# Minibinder variants against a Thermomicrobia glyoxalase-family protein

The target was the glyoxalase/bleomycin resistance protein/dioxygenase from Thermomicrobia.

Target sequence: MATIQPILHVPDVDATLRYYRDVLDFTVDYVLPDETGRTIHAELNWRGADLMLAPTDTLSPVARSLLGAGVILYLTDPNGDIDTFYECVRERGAQIVDPIKTQEWGHRTFTVSDPDGYRLMFAAPVQEPGPSVVAD

Starting binder sequence: SDAEDDRYSALFIALAIAWRREERARMRENDGAPAAQREIRAEFLAELREFKASWGKVLPKFLKR

Predicted complex (target, then binder):
């Protein structure tokens, strides 16, 4: 089965990986520094979804001015609950561009913009009650 | 030029991804020893230096197959 691992060009990979770890609850799976100790590649994971970071130093000036343009990263946890996650992310000061709501396709979703303008839309299916209603 | 910059950028990403696999394999061969990691990464940094200085014209050995 094919997979996708987005690569985000960011001006400061070290700052970005800290933000994704500390604000958005990503894990940091791999960090590769250059000769000065500056991180030039990082691999992050959110509930099984992989993401990579690369420095913008290698981009044209036009590309650097358009970070995130036209792309939304849609991150779905098919077995999870994101309502508590939304509140944590909001309390940590993330820029919420679309508050949490139930979409017509049966997902709870919210959207953040990271400090460089990348849009992440977090989603989980609406949790249906089981056959038992004891929790009610 | 934009074409040379695009080529360099793509190769930079490719070498980082390729190195992650290579480093992981070498670390397994060395049981994760910290001294081995420092030596292995020194090789990466030497290859990276040549790659940067040539604007990607000198490819790292671990990228070639």
């Amino acid at each position: 089965m094919a997979t996708i691992q987005p690569i985000l060009h960011v001006p400061d990979v070290d700052a970005t990986l800290r933000y994704y770890r500390d604000v958005l609850d990503f894990t940091v799976d791999y960090v590769l520094p250059d000769e000065t100790g500056r991180t030039i590649h990082a691999e992050l994971n959110w509930r099984g979804a992989d993401l990579m970071l690369a420095p913008t130093d290698t981009l044209s000036p036009v590309a650097r001015s358009l970070l995130g343009a036209g792309v939304i990263l849609y991150l779905t946890d098919p077995n999870g609950d994101i309502d508590t996650f939304y509140e944590c992310v909001r309390e940590r000061g993330a820029q919420i561009v679309d508050p949490i709501k139930t979409q017509e396709w049966g997902h709870r979703t919210f959207t953040v913009s990271d400090p460089d303008g990348y849009r992440l839309m977090f989603a989980a299916p609406v949790q249906e009650p089981g056959p038992s209603v004891v929790a009610d | 030029s934009d074409a040379e910059d695009d080529r360099y950028s793509a190769l930079f990403i490719a070498l980082a991804i390729a190195w992650r696999r290579e480093e992981r394999a070498r670390m397994r061969e060395n049981d994760g020893a910290p001294a081995a990691q420092r030596e292995i990464r020194a090789e990466f940094l030497a290859e990276l230096r040549e790659f940067k200085a040539s604007w990607g014209k000198v490819l790292p050995k671990f990228l070639k197959r």

Every structure described here, and every gain or loss in binding, was computed rather than measured.

## 1. S9Y/A16K

In the starting binder's first helix, S9 hydrogen-bonded to target T58, and A16 rested on target H41. As a result of S9Y/A16K, predicted affinity decreased sharply. No reliable bound structure emerged. Enlarging two small interface residues may have disturbed the seating of the helix, but neither mutation could be blamed individually.

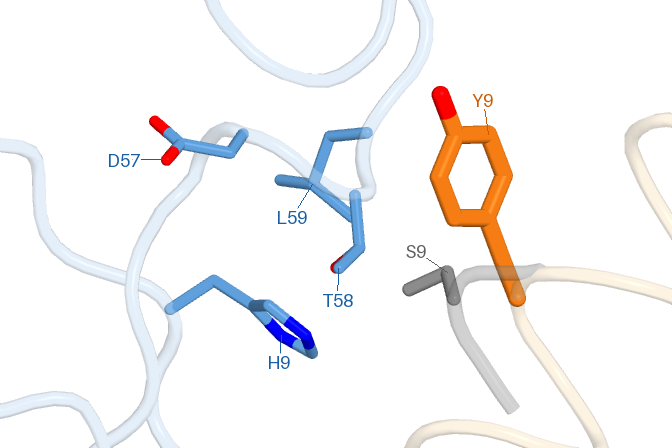
S9Y is shown with target H9, D57, T58 and L59, with the old side chain in gray, the new one in orange and target residues in blue. Throughout, dashed lines are the polar contacts of just the one model drawn; the text goes by what most predictions agree on, which may be fewer bonds.

## 2. I13Q/I17V

Binder I13 lay against target I7, and binder I17 against target M52. In the I13Q/I17V variant, modelled recognition of the target was poorer than in the starting design. Q13 only grazed target I7, H9 and A54, while V17 scarcely reached target H41 and M52. One polar and one shorter side chain probably covered this hydrophobic patch less well.

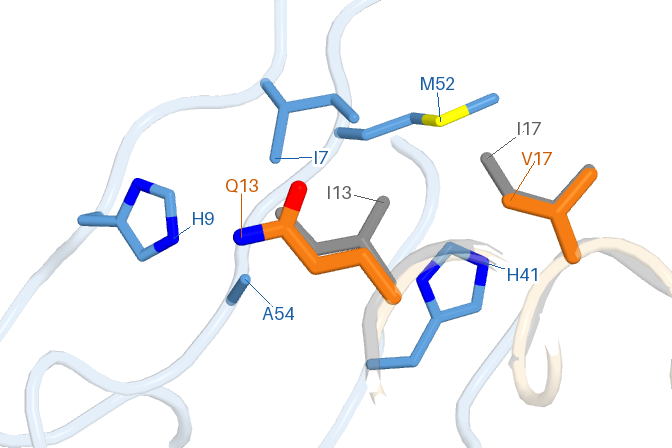
I13Q/I17V is shown with target I7, H9, H41, M52 and A54.

## 3. S9H/W19F

Binder S9 touched and hydrogen-bonded to target T58, while W19 covered target L32. Compared with the starting design, S9H/W19F was predicted to enhance affinity, and it became the current lead. Both new residues kept those contacts, although binder F12 lost touch with target T58. Histidine may have offered more surface while still hydrogen-bonding, and phenylalanine seemed sufficient to cover the leucine, but their contributions were not separated.

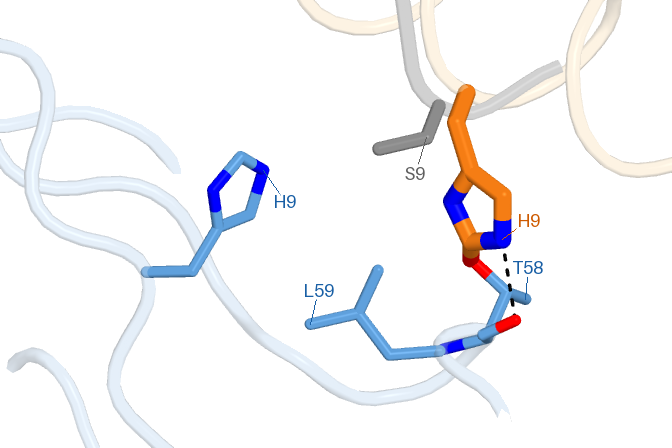
Binder mutation S9H appears beside target H9, T58 and L59.

## 4. R38A/K52R

On the second helix, binder R38 had no lasting target contact, and K52 formed salt bridges with target D34 and E35. With R38A/K52R, computed affinity fell far below that of the current lead. R52 kept both bridges, but binder F44 parted from target I40 and binder L48 from target D34. These losses suggested that the second helix had shifted.

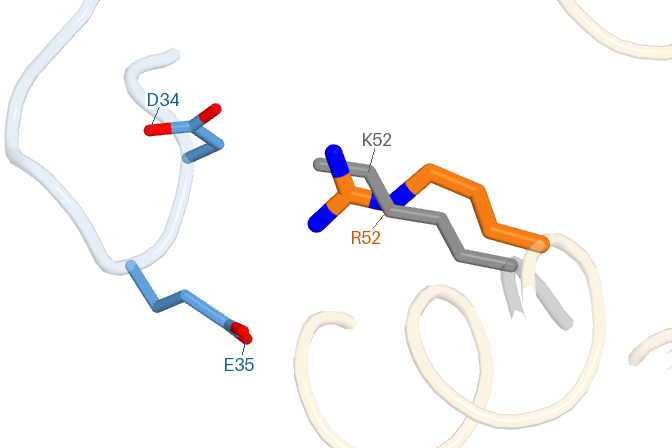
K52R is drawn with target D34 and E35.

## 5. A16M

The methyl group of binder A16 sat against target H41. In the A16M variant, predicted recognition was much poorer than in the current lead. The complex could not be modelled with confidence, so no contacts explained why methionine fared badly in this sequence.

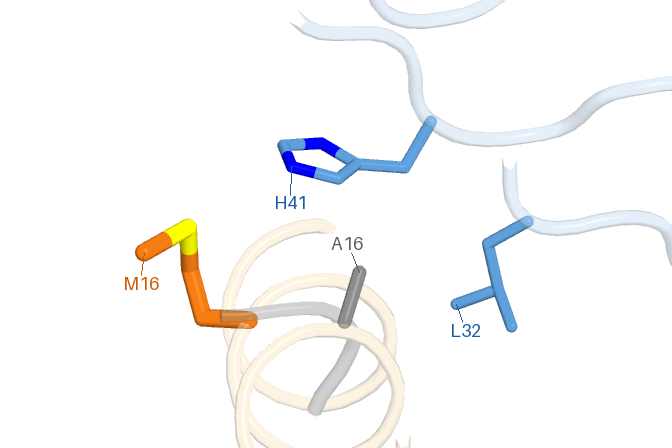
A16M, overlaid on the earlier design's pose, is shown with target L32 and H41.

## 6. R20L

Binder R20 lay along target Y30 and formed a salt bridge with target E43. Compared with the current lead, R20L was predicted to reduce affinity greatly. No dependable binding mode remained. Leucine is shorter and uncharged, so losing the pairing with the glutamate was a likely cause.

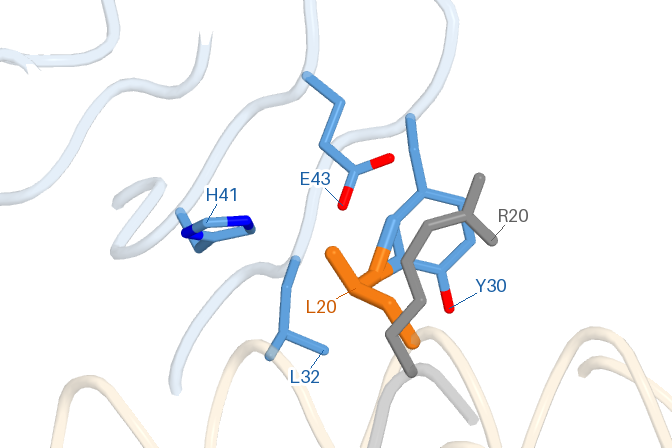
R20L appears with target Y30, L32, H41 and E43.

## 7. K52Y

Binder K52 paired with D34 and E35 in a target loop. As a result of K52Y, expected affinity dropped steeply from the current lead's level. The binder's placement became uncertain. This acidic loop probably needed a positive partner, which tyrosine could not supply.

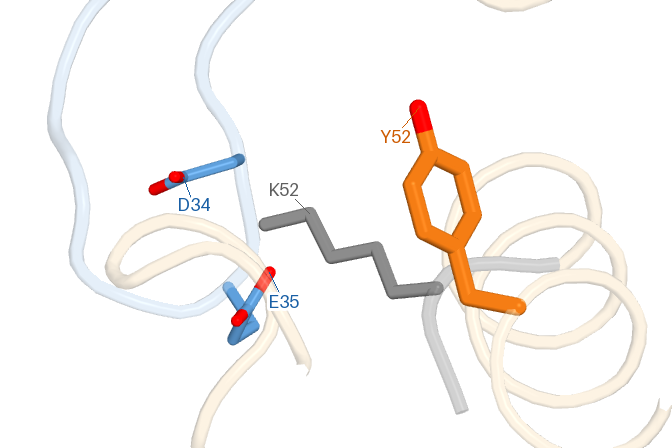
K52Y, overlaid on the earlier design's pose, is drawn with target D34 and E35.

## 8. F19W/E23M

Binder F19 contacted target L32, and E23 hydrogen-bonded to target Y30. In the F19W/E23M variant, computed recognition was far poorer than in the current lead, with no convincing complex. Tryptophan had been accommodated at position 19 in the starting design, so suspicion fell more on the loss of the glutamate's hydrogen bond.

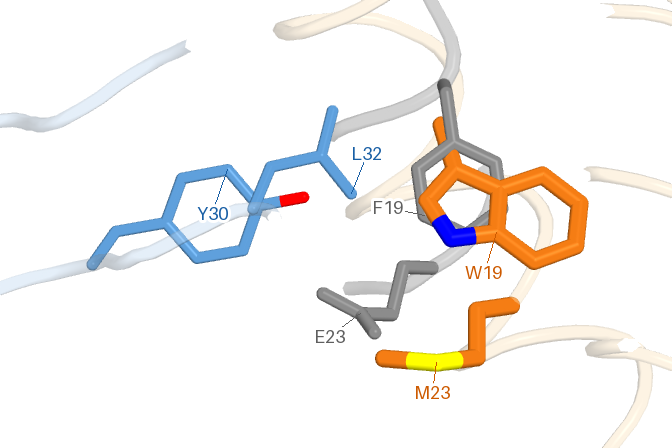
F19W/E23M is shown beside target Y30 and L32.

## 9. R20Y/R41F

Binder R20 engaged target Y30 and E43, while R41 hydrogen-bonded to the backbone of target V31. Relative to the current lead, R20Y/R41F was predicted to weaken binding severely. The model gave no trustworthy arrangement of the chains. The aromatic replacements presumably sacrificed both a salt bridge and a backbone hydrogen bond.

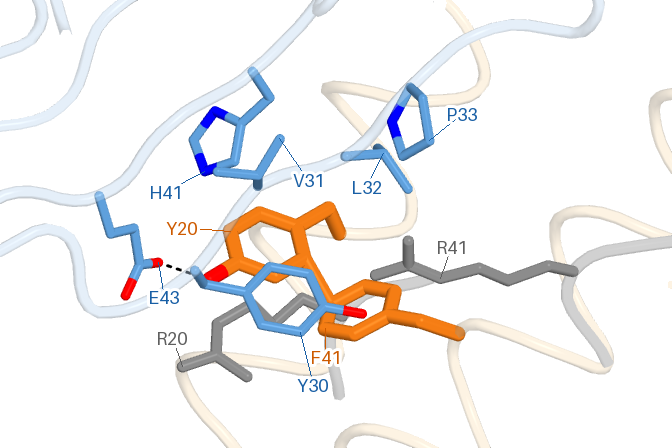
R20Y/R41F is drawn with target Y30, V31, L32, P33, H41 and E43.

## 10. A16V/L48V

Binder A16 touched target H41, and L48 leaned on target D34. With A16V/L48V, predicted affinity decreased relative to the current lead. V16 kept its contact, but V48 made no steady one, and binder K52 lost both salt bridges. Binder F12 also left target I40. New contacts from binder R20 and R41 apparently did not offset the looser hold on the acidic loop.

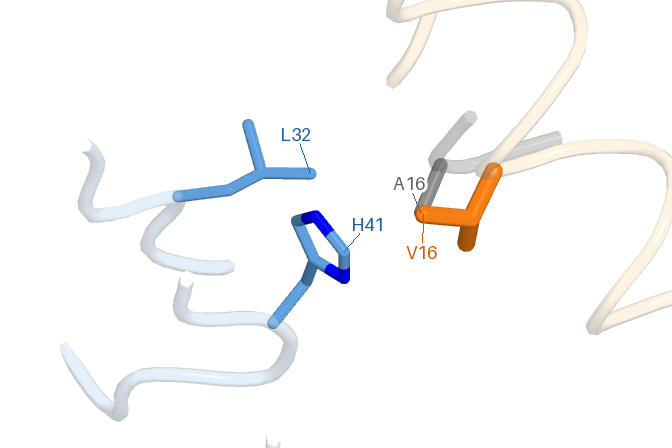
A16V appears next to target L32 and H41.

## 11. F19Y/E23N

Binder F19 covered target L32, and E23 both touched and hydrogen-bonded to target Y30. In the F19Y/E23N variant, modelled recognition was much poorer than in the current lead. No reliable pose was found. Asparagine may have been too short to reach the target tyrosine, or the added hydroxyl may have suited the leucine poorly.

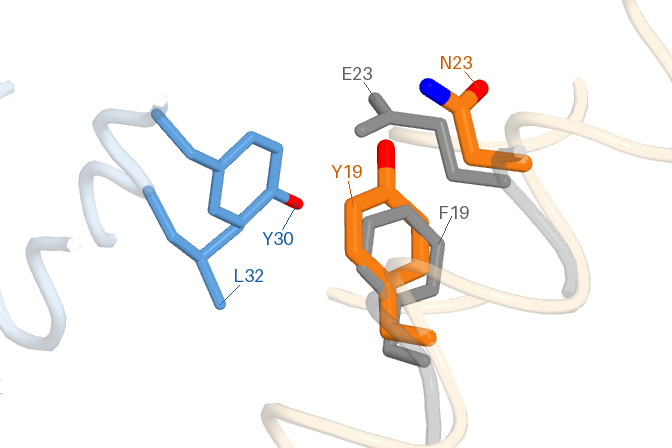
F19Y/E23N is shown with target Y30 and L32.

## 12. E23W/R41Y

Binder E23 and R41 hydrogen-bonded to one target strand, at Y30 and the V31 backbone respectively. Compared with the current lead, E23W/R41Y was predicted to reduce affinity markedly. The bound geometry was unresolved. Bulky rings probably could not reproduce the hydrogen bonds of these flexible, charged side chains.

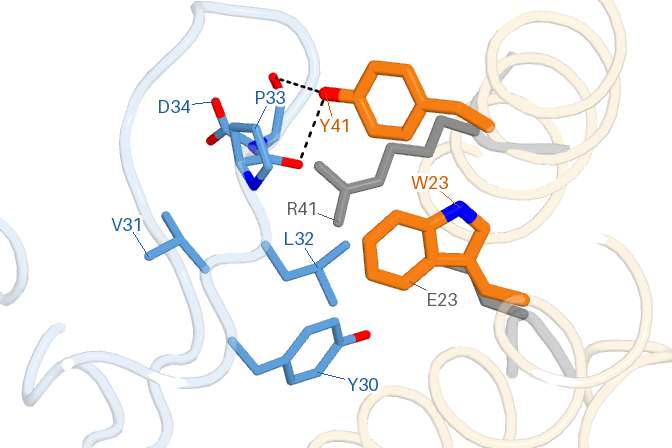
E23W/R41Y is drawn with target Y30, V31, L32, P33 and D34.

## 13. F12Q/E23D

Binder F12 rested on target I40, and E23 hydrogen-bonded to target Y30. As a result of F12Q/E23D, computed affinity sank far below the current lead's. The binder could not be placed reliably. Glutamine removed a hydrophobic ring, and aspartate kept the charge but shortened the reach; either could have mattered.

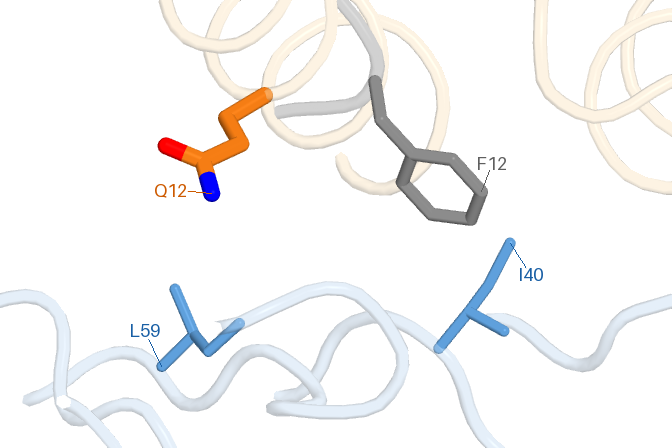
F12Q, overlaid on the earlier design's pose, appears with target I40 and L59.

## 14. A16R

Binder A16 had target H41 as its only partner. In the A16R variant, predicted recognition was poorer than in the current lead. R16 instead lay against target I40 and hydrogen-bonded to its backbone. That bond may not have repaid the lost histidine contact and the cost of bringing a charge into the interface.

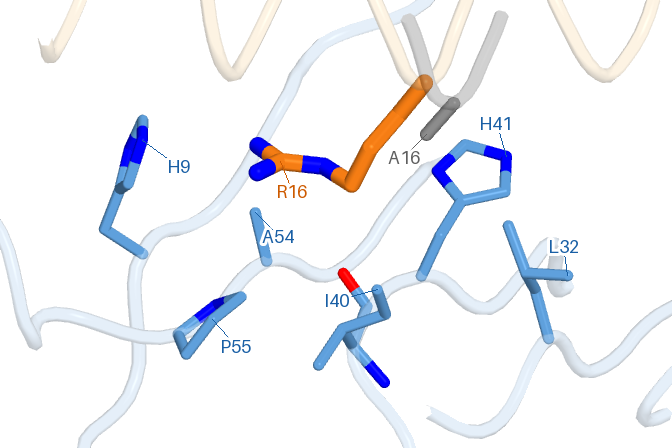
A16R is shown among target H9, L32, I40, H41, A54 and P55.

## 15. I13V/E23M

Binder I13 contacted target I7 and A54, while E23 hydrogen-bonded to target Y30. Against the current lead, I13V/E23M was predicted to lower affinity greatly, and it yielded no credible complex. Every variant that replaced E23 had behaved this way, suggesting that its hydrogen bond mattered, although each carried a second mutation.

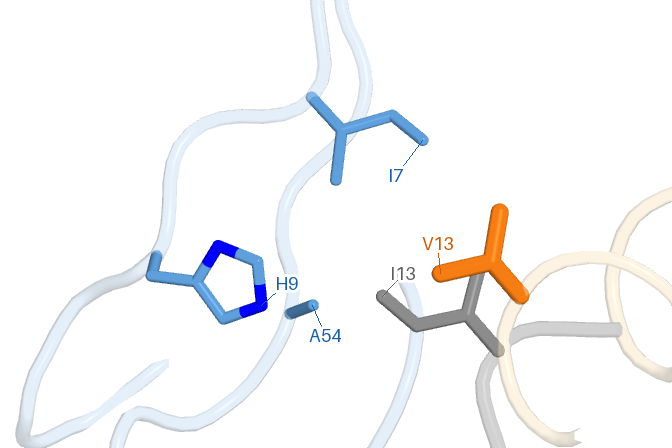
I13V is drawn beside target I7, H9 and A54.

## 16. K52R

Binder K52 bridged to target D34 and E35. As a result of K52R alone, predicted affinity increased, and this variant became the current lead. R52 retained both salt bridges and added packing against target D34, despite approaching the positive charge of target R38. Its broad guanidinium group probably fitted the acidic pair better.

The comparison also implicated R38A in the loss seen in variant 4. Binder R38 may have supported the binder's own fold without steadily touching the target.

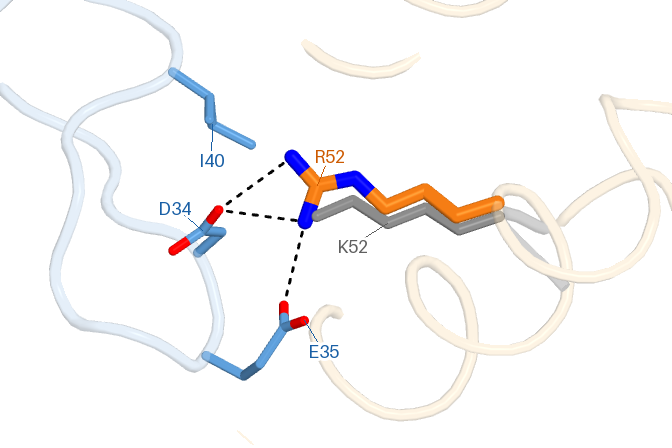
K52R appears with target D34, E35 and I40.

## 17. F12I

In the current lead, binder F12 spanned target I40 and P55. In the F12I variant, modelled recognition was far poorer. I12 made no persistent contact, and binder W55 came away from target T58. Hydrophobicity alone seemed insufficient here without the reach and flat face of the ring.

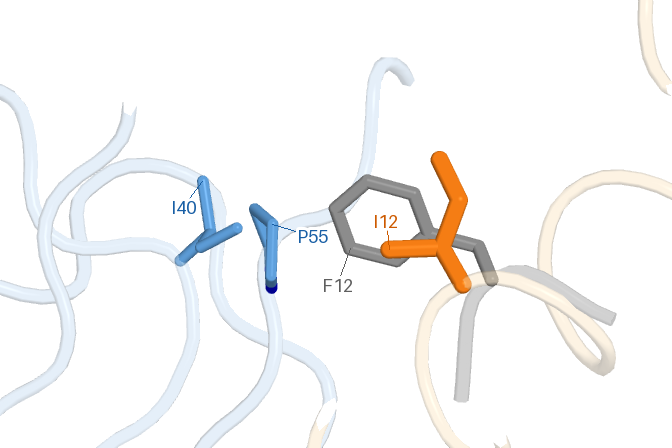
F12I is shown with target I40 and P55.

## 18. A16M/W55R

Binder A16 touched target H41, and W55, in a binder loop, lay on target T58. Compared with the current lead, A16M/W55R was predicted to enhance affinity, and both mutations were carried forward. M16 reached target I40 as well as H41, while R55 had no stable partner. Binder H9 and F12 gained packing against target T58, and binder I13 left target I7.

A16M had fared badly in variant 5, so its effect appeared to depend on context. Replacing W55 may have let the first helix settle differently, although K52R was also present this time.

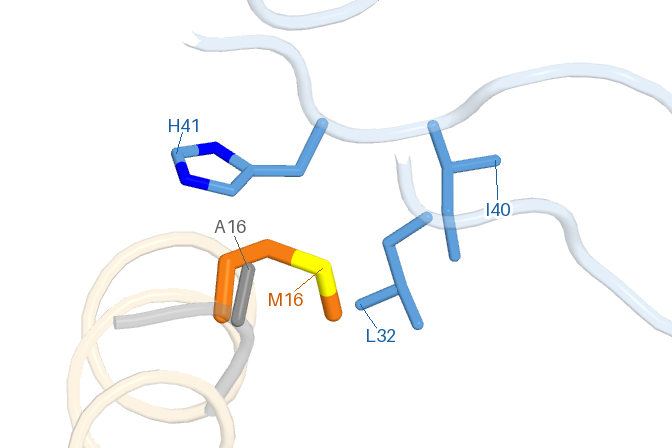
A16M is drawn with target L32, I40 and H41.

## 19. H9Q/R41V

Binder H9 hydrogen-bonded to target H9 and T58 and touched target L59, while binder R41 engaged target L32 and the V31 backbone. With H9Q/R41V, predicted affinity decreased, and the current lead was retained. Q9 kept the packing but lost the bond to target T58, and V41 merely brushed target L32. Binder M16 and F44 also left target I40, and binder L48 left target D34. These losses probably outweighed a few contacts gained along the first helix.

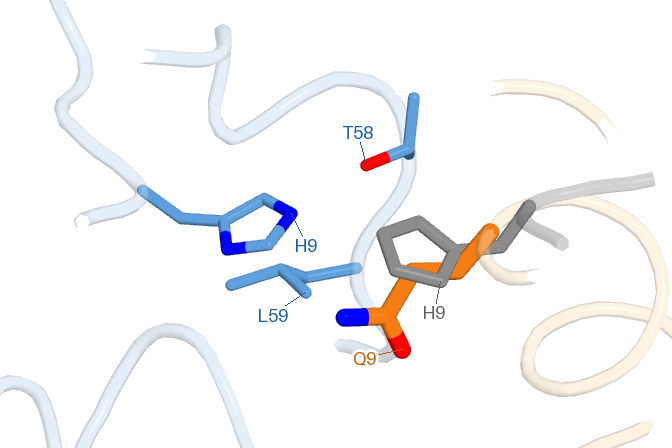
Binder mutation H9Q is shown with target H9, T58 and L59.

## The final design and what the target favored

The best design was variant 18, carrying S9H/A16M/W19F/K52R/W55R. It was predicted to bind far better than the starting design, and its interface was modelled with confidence.

Final binder sequence: SDAEDDRYHALFIALMIAFRREERARMRENDGAPAAQREIRAEFLAELREFRASRGKVLPKFLKR

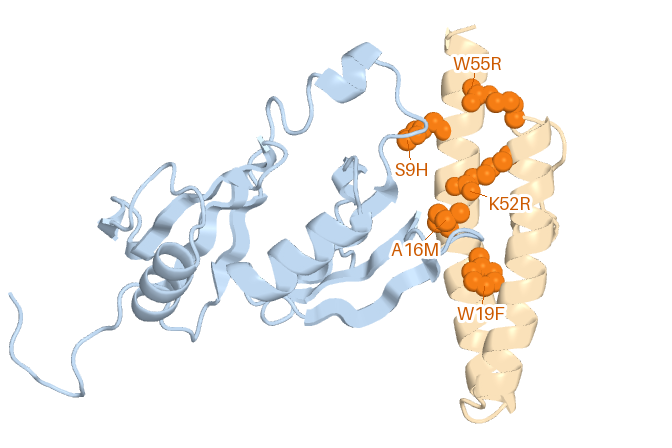
The whole final complex is shown with the target in pale blue, the binder in pale orange and the side chains that differ from the start as orange spheres.

The predictions favored a hydrophobic center, with binder F12 on target I40, P55 and T58, F19 on target L32, and F44 on target L32 and I40. Position 12 appeared to need its ring. Methionine at position 16 extended this surface, but was favored only alongside R52 and R55.

Around that center, they favored polar side chains with enough reach: binder R20 for target E43, E23 for target Y30, R41 for the backbone of target V31, and histidine at position 9 for target H9 and T58. The target's acidic D34 and E35 were best matched by a positive residue at position 52, arginine ahead of lysine, with binder L45 and L48 packed alongside.

The predictions disfavored uncharged replacements at binder positions 20 and 52, and a positive charge at 16. Variants that replaced binder E23, R41 or I13, or shortened I17 or L48, also fared worse, though those mutations were only seen in pairs. Binder R38 seemed best retained, even without a steady target contact.